Side-chain changes in a nanobody directed at a ParB/Sulfiredoxin domain-containing protein

The site considered here, on a ParB/Sulfiredoxin domain-containing protein from Eubacteriales, poses a problem of mixed chemistry. Its helices and strands place nonpolar side chains among charged ones, and a Pro-Gly-Pro loop adds a further surface. A binder must cover nonpolar patches without burying charges unpaired. All structures and outcomes below come from computational prediction, and binding has not been measured.

Target sequence, possibly one domain of the protein: MILKELPIKELRPNNFYINKDKLEKIRKIYNEDKNPVFPPVLVGVINGEYALIDGHSRTMAAFENGKEFISAQIHPIEEVPGPTKLYLTIHNKSKEMGLESIESLNDRIIPNFEHEILWVNYCDKLLKELQ

Starting binder, a nanobody (VHH) of 124 residues: QVQLVESGGGLVQAGGSLRLSCAASERDSKIAAMGWFRQAPGKEREFVAAITLGSGSTDYADSVKGRFTISRDNNKNTISLQMNSLKPEDTAVYYCAAGLLYDLSERPERWPHWGQGTQVTVSS

Predicted complex (target, then binder):
């Protein structure tokens, strides 16, 4: 595991959406403190690229507030907790969809109930197919 | 197979503290989050707290925010729940649950793995 500041533009999404309810909580924190301290985001390395595995809302809020870098913990993808095949498949699908950075998710910020339908159910289905 | 084992339950007076622990019996890369739920007699199982195993991000039910703290030990695949300022309303069986990062939900049916539960009783 490596802990360092990474350029936000180099973090490839591993989620097709941002949960609006989670993002709003972080936006409120930025409204009161422009330099808040958050836990590092979780990054997996896939074929030499940085995949943002956890922390899409924190990364979006940082991007919205003009930050160029974010604190990240970096692991080989096979050492990231959770189903590696799912992370790899989403990585490839997001590239096919043209989702290159957190900025690509600006039009994909959706309420929790839509996030459950469009993202959670999709991941359930995809994981079953990968088994 | 993933097995979750809770410990630390018991009887405590109102205003007291307890610390629950939950250990996963193996390093299964399919789990990415762990959490606590509780069930009082005659009530539905309800969300208490969750933590992601990678980044350590936390979420809490409003009823316990500020009083309970969830934490993890990366080396042992173990989470803990520090419960302070306990109230009689906190009396329940507390269940450890494990699941996936994309499905961190307050709904119990979204969590695929469960422990056996540990009783917490808070006397007035």
């Amino acid at each position: 595991m490596i802990l360092k500041e990474l350029p936000i533009k180099e973090l490839r999404p591993n989620n097709f959406y941002i949960n609006k309810d989670k993002l709003e909580k972080i936006r409120k924190i930025y409204n009161e403190d422009k330099n808040p301290v958050f836990p590092p985001v979780l990054v997996g390395v896939i074929n030499g690229e940085y995949a943002l595995i956890d922390g899409h809302s924190r990364t979006m809020a940082a991007f919205e507030n003009g930050k160029e870098f974010i604190s990240a913990q970096i692991h080989p993808i096979e050492e990231v907790p959770g189903p590696t095949k799912l992370y790899l498949t989403i990585h490839n699908k997001s590239k096919e969809m043209g989702l290159e950075s957190i900025e690509s998710l600006n039009d994909r910020i959706i309420p929790n109930f839509e996030h459950e339908i469009l993202w959670v159910n999709y991941c359930d289905k995809l994981l079953k197919e990968l088994q | 197979q993933v097995q979750l084992v809770e410990s630390g339950g018991g009887l405590v007076q109102a205003g007291g503290s307890l610390r629950l622990s939950c250990a996963a019996s193996e390093r299964d890369s399919k789990i990415a989050a762990m959490g606590w739920f509780r069930q009082a007699p005659g009530k539905e199982r309800e969300f208490v707290a969750a933590i992601t195993l990678g980044s350590g991000s936390t979420d809490y039910a409003d009823s316990v925010k500020g009083r309970f703290t969830i934490s993890r030990d990366n080396n042992k695949n173990t989470i803990s729940l520090q419960m302070n300022s306990l109230k009689p309303e906190d009396t329940a069986v507390y269940y450890c649950a494990a699941g996936l990062l994309y499905d961190l939900s307050e709904r119990p049916e979204r969590w695929p793995h469960w422990g056996q539960g540990t009783q917490v009783t808070v006397s007035s």

Residues are numbered sequentially along each chain, with no antibody numbering scheme. Initially, the binder's CDR1 meets the target's Pro81–Pro83 loop, CDR2 reaches Asp54, Arg58, Gln73 and Pro81, and CDR3 lies largely against helical residues, including those from Glu116 to Asp124. All changes are in the binder. Each candidate is made from and compared with the working design, meaning the best so far, which at first is the starting nanobody.

1. The change p.Leu53Trp replaces a CDR2 leucine that rests against target Pro81. Predicted affinity falls, and the leucine stays. Tryptophan also contacts Pro81 but finds no additional partner. Aromatic rings often stack well on proline, so the contact itself does not explain the loss; the larger, stiffer side chain may be harder to accommodate.

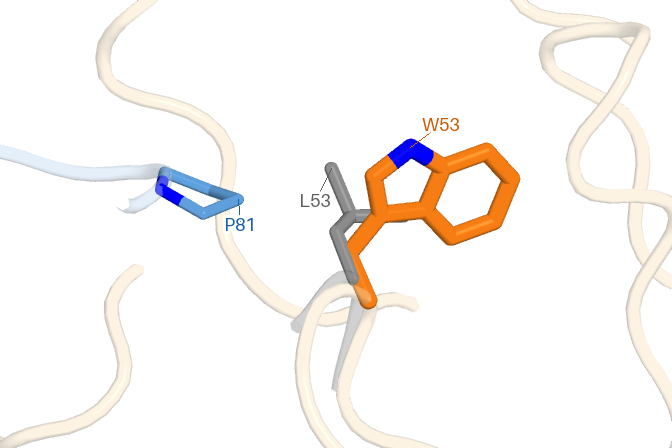
The change p.Leu53Trp beside target Pro81, with the old side chain in gray, the new one in orange and the target in blue. Dashes in these pictures mark polar contacts in a single prediction; only those that persist from model to model count as bonds in the text.

2. This candidate combines p.Ser55Arg in CDR2 with p.Leu101Ile in CDR3. Ser55 hydrogen-bonds to target Asp54, while Leu101 lies against target Ile53 and Asp54. Predicted affinity falls sharply, and neither change is kept. The binder cannot be placed reliably, so its new contacts are unknown. Arginine could in principle pair with Asp54, but it is much longer than serine and may be repelled by target Arg58. The altered branching at position 101 could also contribute.

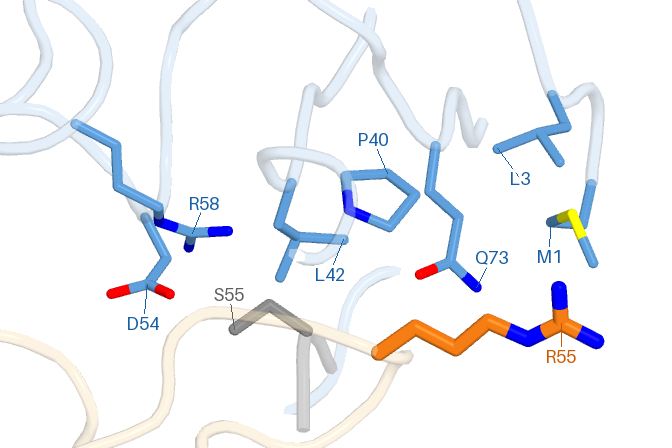
The change p.Ser55Arg, with target residues including Leu42, Asp54, Arg58 and Gln73.

3. Here p.Ala32Leu enlarges a CDR1 residue touching target Pro81, and p.Ser55Lys replaces the serine bonded to target Asp54. The result is a large fall in predicted affinity, and the candidate is discarded. Again no dependable binding geometry emerges. Two candidates now hint that a long cation suits position 55 poorly, although each carries a second change, and leucine could simply be too big for the alanine's place.

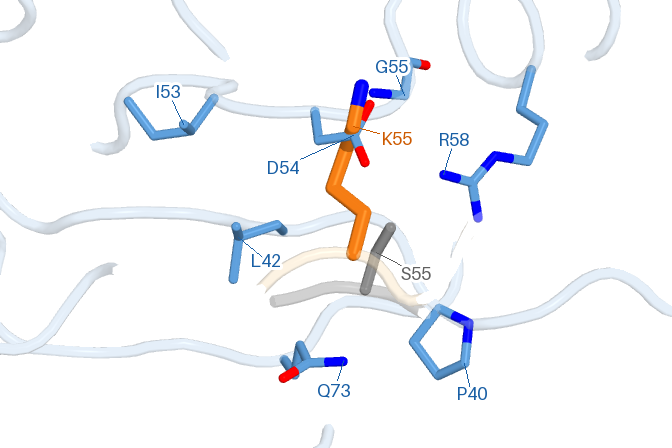
The change p.Ser55Lys, overlaid on the earlier design's pose, near target Leu42, Asp54, Arg58 and Gln73.

4. With p.Leu101Asn, a polar amide replaces the leucine that covers target Ile53 and Asp54. Predicted affinity is essentially unchanged, so the working design stands. Asn101 only grazes target Ile53, Asp54 and Tyr87. Elsewhere, binder Ser55 gains contact with target Val41, and binder Tyr102 loses contact with target Trp119. Close nonpolar packing at position 101 appears dispensable, or else small adjustments nearby make up for it.

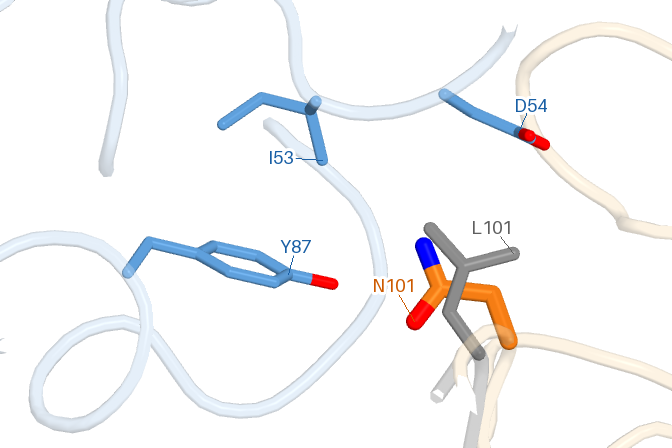
The change p.Leu101Asn, with target Ile53, Asp54 and Tyr87.

5. The change p.Ser55Ile removes the hydroxyl that bonds to target Asp54 and installs a branched hydrocarbon. Predicted affinity rises, and this candidate becomes the working design. Ile55 settles against target Pro40, Leu42 and Gln73, while the backbone hydrogen bond from binder Gly54 to target Gln73 is lost. Covering this largely nonpolar strand surface probably repays more than the lost hydrogen bonds, which must compete with water. That reading would also fit the earlier results with arginine and lysine.

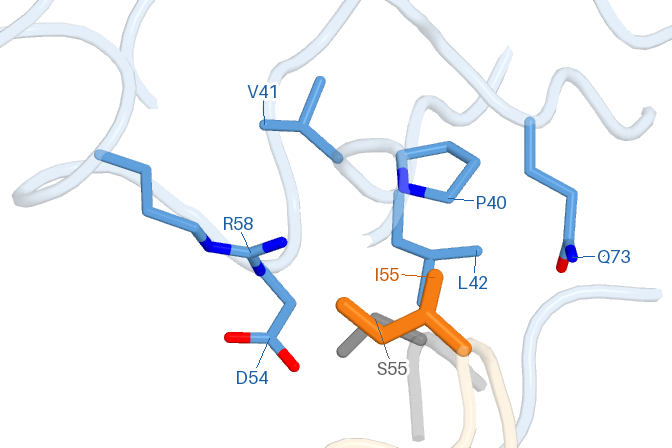
The change p.Ser55Ile, with target residues including Pro40, Leu42, Asp54 and Gln73.

6. The change p.Leu53Trp is now made in the presence of Ile55, with the leucine still resting on target Pro81. This time predicted affinity falls steeply, and Leu53 is retained. The model gives no trustworthy arrangement of the complex. One possibility is that CDR2, once seated through Ile55, has less freedom to make room for an indole.

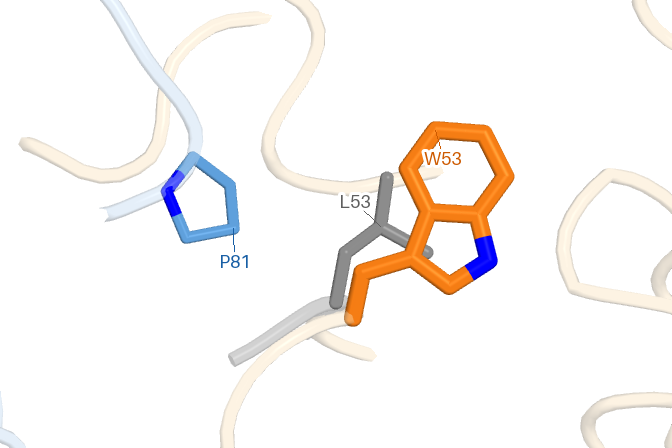
The change p.Leu53Trp next to target Pro81.

7. This candidate pairs p.Lys30Ser with p.Leu53Trp. In the working design, Lys30 of CDR1 lies along target Gly82 and Pro83, and Leu53 meets target Pro81. A large fall in predicted affinity follows, and both changes are dropped. The binder's position is again uncertain. Tryptophan alone does comparable damage in candidate 6, so it is sufficient to account for the result, and shortening the lysine offers no rescue.

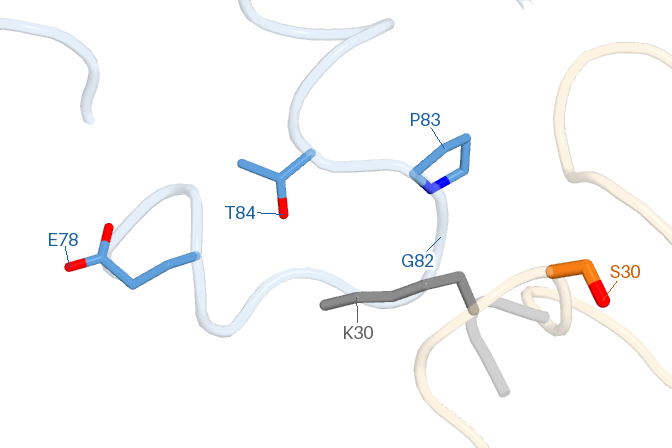
The change p.Lys30Ser, with target Glu78, Gly82, Pro83 and Thr84.

8. Made alone, p.Lys30Ser shortens the side chain that runs beside target Gly82 and Pro83. Predicted affinity holds about level, and the change is not adopted. Serine makes only faint contact with the same residues. The lysine's length and charge therefore seem to contribute little, which supports attributing the preceding loss to tryptophan.

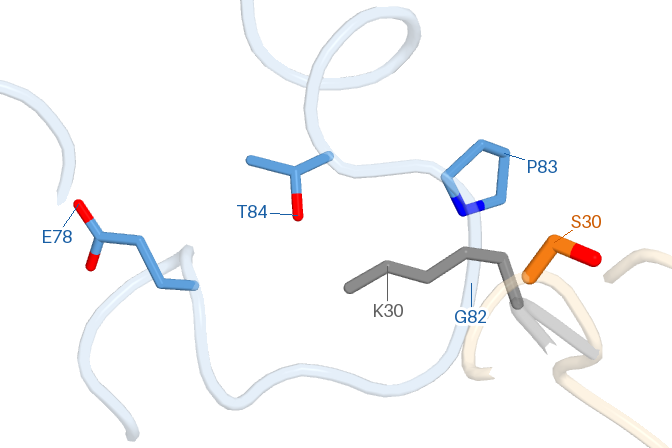
The change p.Lys30Ser alongside target Glu78, Gly82, Pro83 and Thr84.

9. The change p.Ile31Met alters a CDR1 residue whose backbone hydrogen-bonds to the backbone of target Gly82. Predicted affinity falls, leaving the working design as it was. Met31 preserves that bond, but neighboring binder Ala32 loses its contact with target Pro81. The β-branched isoleucine may help hold CDR1 in shape, a role that flexible methionine would fill less well.

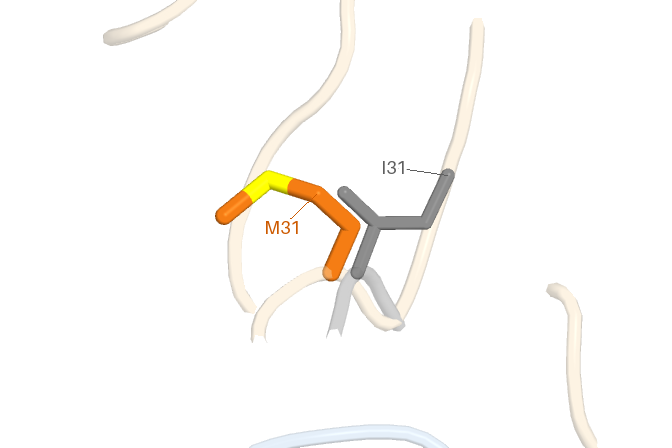
The change p.Ile31Met, with no target residue close enough to be drawn.

10. Two aspartates are replaced together, by p.Asp28Thr in CDR1 and p.Asp103Ser in CDR3. Asp28 has no persistent target contact, whereas Asp103 touches target Val120 and sits near the like charge of target Asp124. Predicted affinity rises, and both changes enter the working design. Thr28 lightly brushes target Gly82, and Ser103 keeps only marginal contact with Val120. With so little new packing, relief of the repulsion from Asp124 is a plausible cause, but the share of each change is not established.

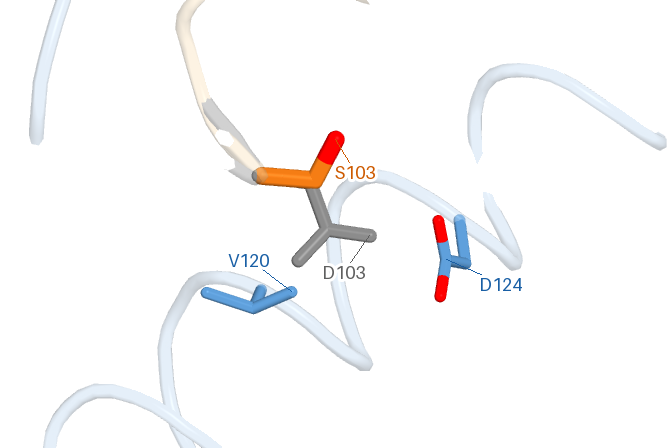
The change p.Asp103Ser, with target Val120 and Asp124.

11. The change p.Lys30Ser is applied to the updated working design, in which the lysine has no lasting contact with the target. There is no appreciable movement in predicted affinity, and Lys30 remains. Serine likewise finds no regular partner, consistent with a position at the margin of the interface.

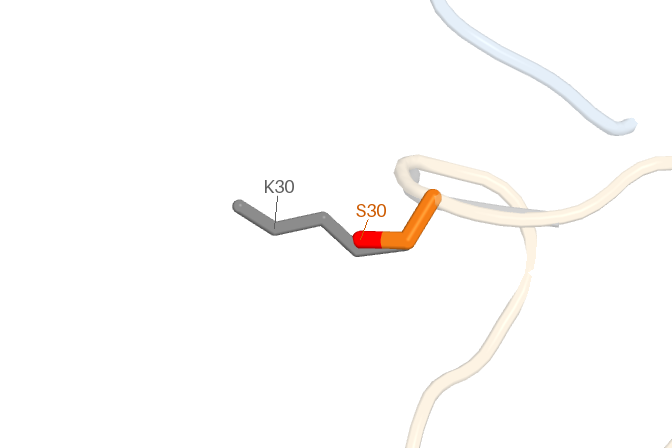
The change p.Lys30Ser, with no target residue near enough to be shown.

12. Here p.Leu53Trp accompanies p.Arg110Lys in CDR3. Leu53 touches target Pro81. Arg110, paired with target Asp124 at the start, now forms a salt bridge with target Glu116 and lies against Val120. Predicted affinity falls heavily, and the candidate is set aside. Trp53 stays on Pro81, Lys110 trades the arginine's contacts for a hydrogen bond to target Asn121, and binder Arg107 gains packing against Glu116. Lysine keeps the charge but lacks the broad guanidinium group, which may matter; given the earlier losses with tryptophan, however, its own cost is unknown.

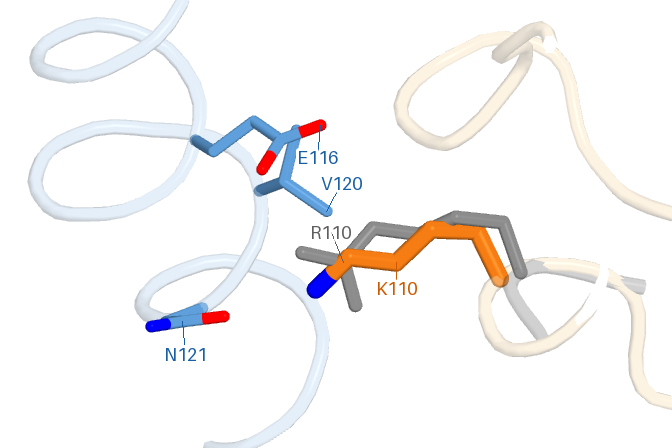
The change p.Arg110Lys, with target Glu116, Val120 and Asn121.

13. The change p.Leu100Pro places a ring at a CDR3 position that contacts target Pro83. Predicted affinity rises, and the proline is carried forward. Pro100 keeps the Pro83 contact, and the differences appear around it: binder Leu101 gains contact with target Ile53, binder Tyr102 reaches target Leu127 while leaving Trp119, and binder Arg110 adds a hydrogen bond to target Asn121. Proline restricts the backbone and probably steadies CDR3 in a shape that suits this surface.

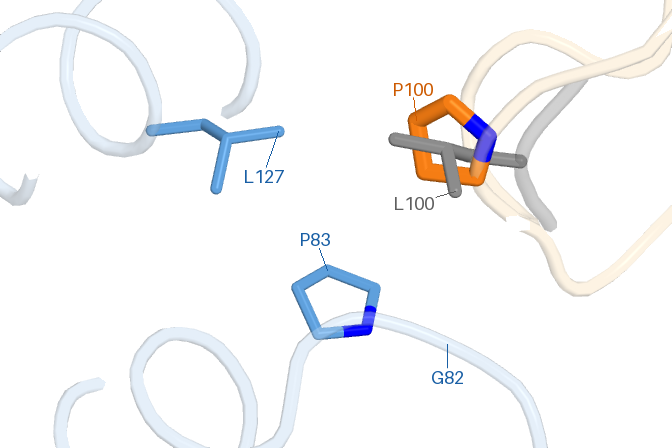
The change p.Leu100Pro, with target Gly82, Pro83 and Leu127.

14. With p.Tyr102Asp, a short acid replaces a tyrosine that nestles among target Leu86, Val120, Cys123, Asp124 and Leu127 and hydrogen-bonds to Asp124. The fall in predicted affinity is large, and tyrosine is kept. No reliable model of the complex results. Aspartate would be expected to leave the nonpolar surface uncovered and to bring a negative charge close to Asp124.

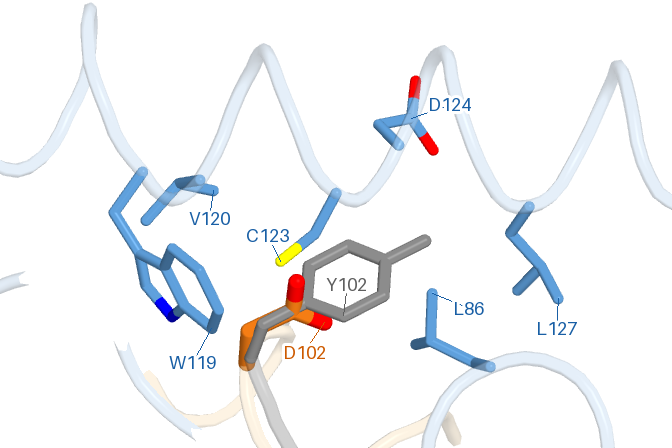
The change p.Tyr102Asp, overlaid on the earlier design's pose, with target residues including Leu86, Val120, Cys123, Asp124 and Leu127.

15. This candidate carries p.Lys30Asn and p.Arg110Asn. Lys30 only skims target Gly82 and Pro83, while Arg110 engages target Glu116 by a salt bridge, Val120 by packing and Asn121 by a hydrogen bond. Predicted affinity falls markedly, and neither change is retained. The binder shifts on the target, leaving Asn30 without a steady partner and Asn110 just grazing target Pro81. Since position 30 tolerates serine, loss of the arginine's reach and charge is the likelier cause, though neither asparagine is tested alone.

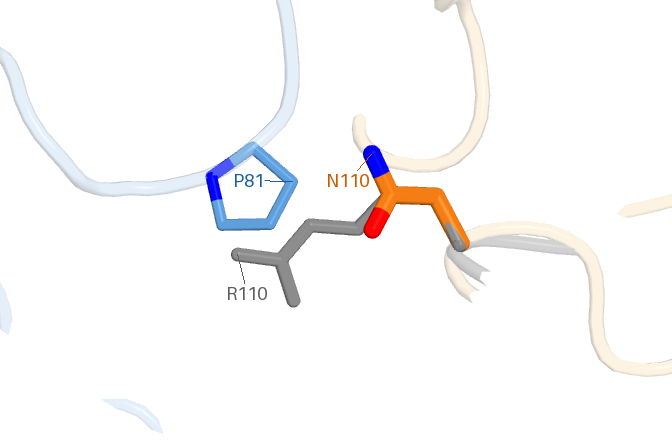
The change p.Arg110Asn, with the old binder overlaid on the new pose and target Pro81 shown.

16. The changes p.Gly54Ser and p.Tyr102Ile are made together. In the working design, the backbone of binder Gly54 again bonds to target Gln73, and Tyr102 sits against target Leu86, Val120, Cys123 and Leu127 while bonding to Asp124. Predicted affinity falls far below that of the working design, which is retained. The binding geometry is too uncertain for contacts to be assigned. Isoleucine is nonpolar but lacks the tyrosine's flat ring and hydroxyl, and serine may disfavor a backbone conformation open to glycine. Either could be responsible.

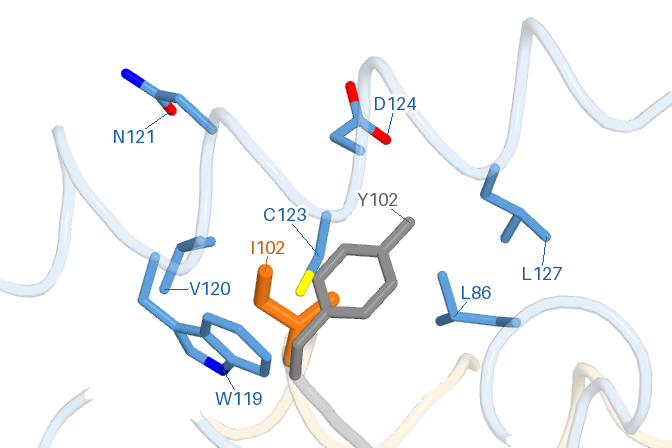
The change p.Tyr102Ile, overlaid on the earlier design's pose, with target residues including Leu86, Val120, Asp124 and Leu127.

17. Two side chains are trimmed by p.Ala32Gly and p.Tyr102Ala. Ala32 touches target Pro81, and Tyr102 spans the helical surface from target Leu86 to Asp124 and Leu127. Once more predicted affinity falls sharply, and the candidate is not taken up. The model cannot settle on a placement. Removing the aromatic ring probably forfeits substantial packing, in line with the other replacements of Tyr102, but the missing methyl group and added flexibility at position 32 may also count.

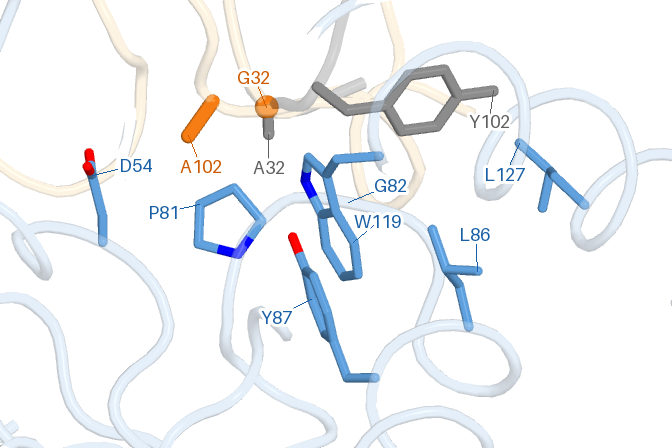
The changes p.Tyr102Ala and p.Ala32Gly, overlaid on the earlier design's pose, with target residues including Pro81, Leu86, Trp119 and Leu127.

The best design overall is candidate 13, which carries p.Asp28Thr, p.Ser55Ile, p.Leu100Pro and p.Asp103Ser. Its predicted affinity is far above that of the starting nanobody, and its interface is modelled with confidence.

Final sequence: QVQLVESGGGLVQAGGSLRLSCAASERTSKIAAMGWFRQAPGKEREFVAAITLGIGSTDYADSVKGRFTISRDNNKNTISLQMNSLKPEDTAVYYCAAGPLYSLSERPERWPHWGQGTQVTVSS

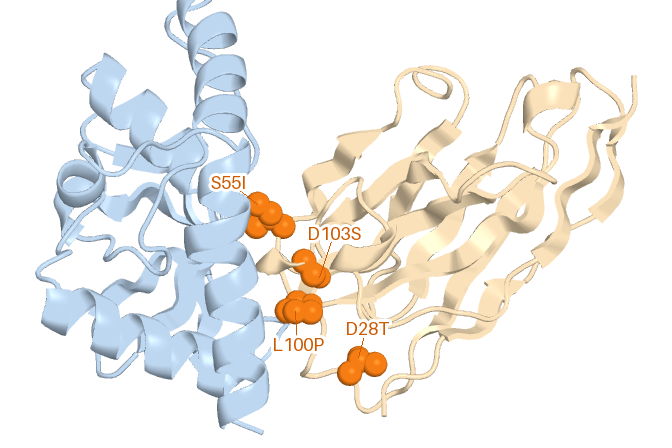
The whole final complex, with the target in pale blue, the binder in pale orange and side chains that differ from the start as orange spheres.

On the target's helices, the predictions favor tyrosine at binder position 102, its ring against Leu86, Val120, Cys123 and Leu127 and a hydrogen bond reaching Asp124. They favor keeping binder Arg107 and Arg110 opposite target Glu116, although Arg107 is never varied and Arg110 never alone. Neutral residues at binder positions 28 and 103 are preferred to aspartates, on the evidence of one joint change.

On the strands, the predictions favor nonpolar isoleucine at binder position 55, against target Leu42 and Gln73, with binder Gly54 offering its backbone to Gln73. Along the target's Pro81–Pro83 loop, they favor compact nonpolar residues: binder Ile31 bonded through its backbone to Gly82, Ala32 and Leu53 on Pro81, and Pro100 on Pro83. Binder positions 30 and 101 appear more forgiving, accepting serine and asparagine respectively. The changes most clearly to avoid in the binder are tryptophan at 53, aspartate at 102 and methionine at 31. Long cations at 55, and isoleucine or alanine at 102, also look unfavorable, though they are seen only alongside other changes.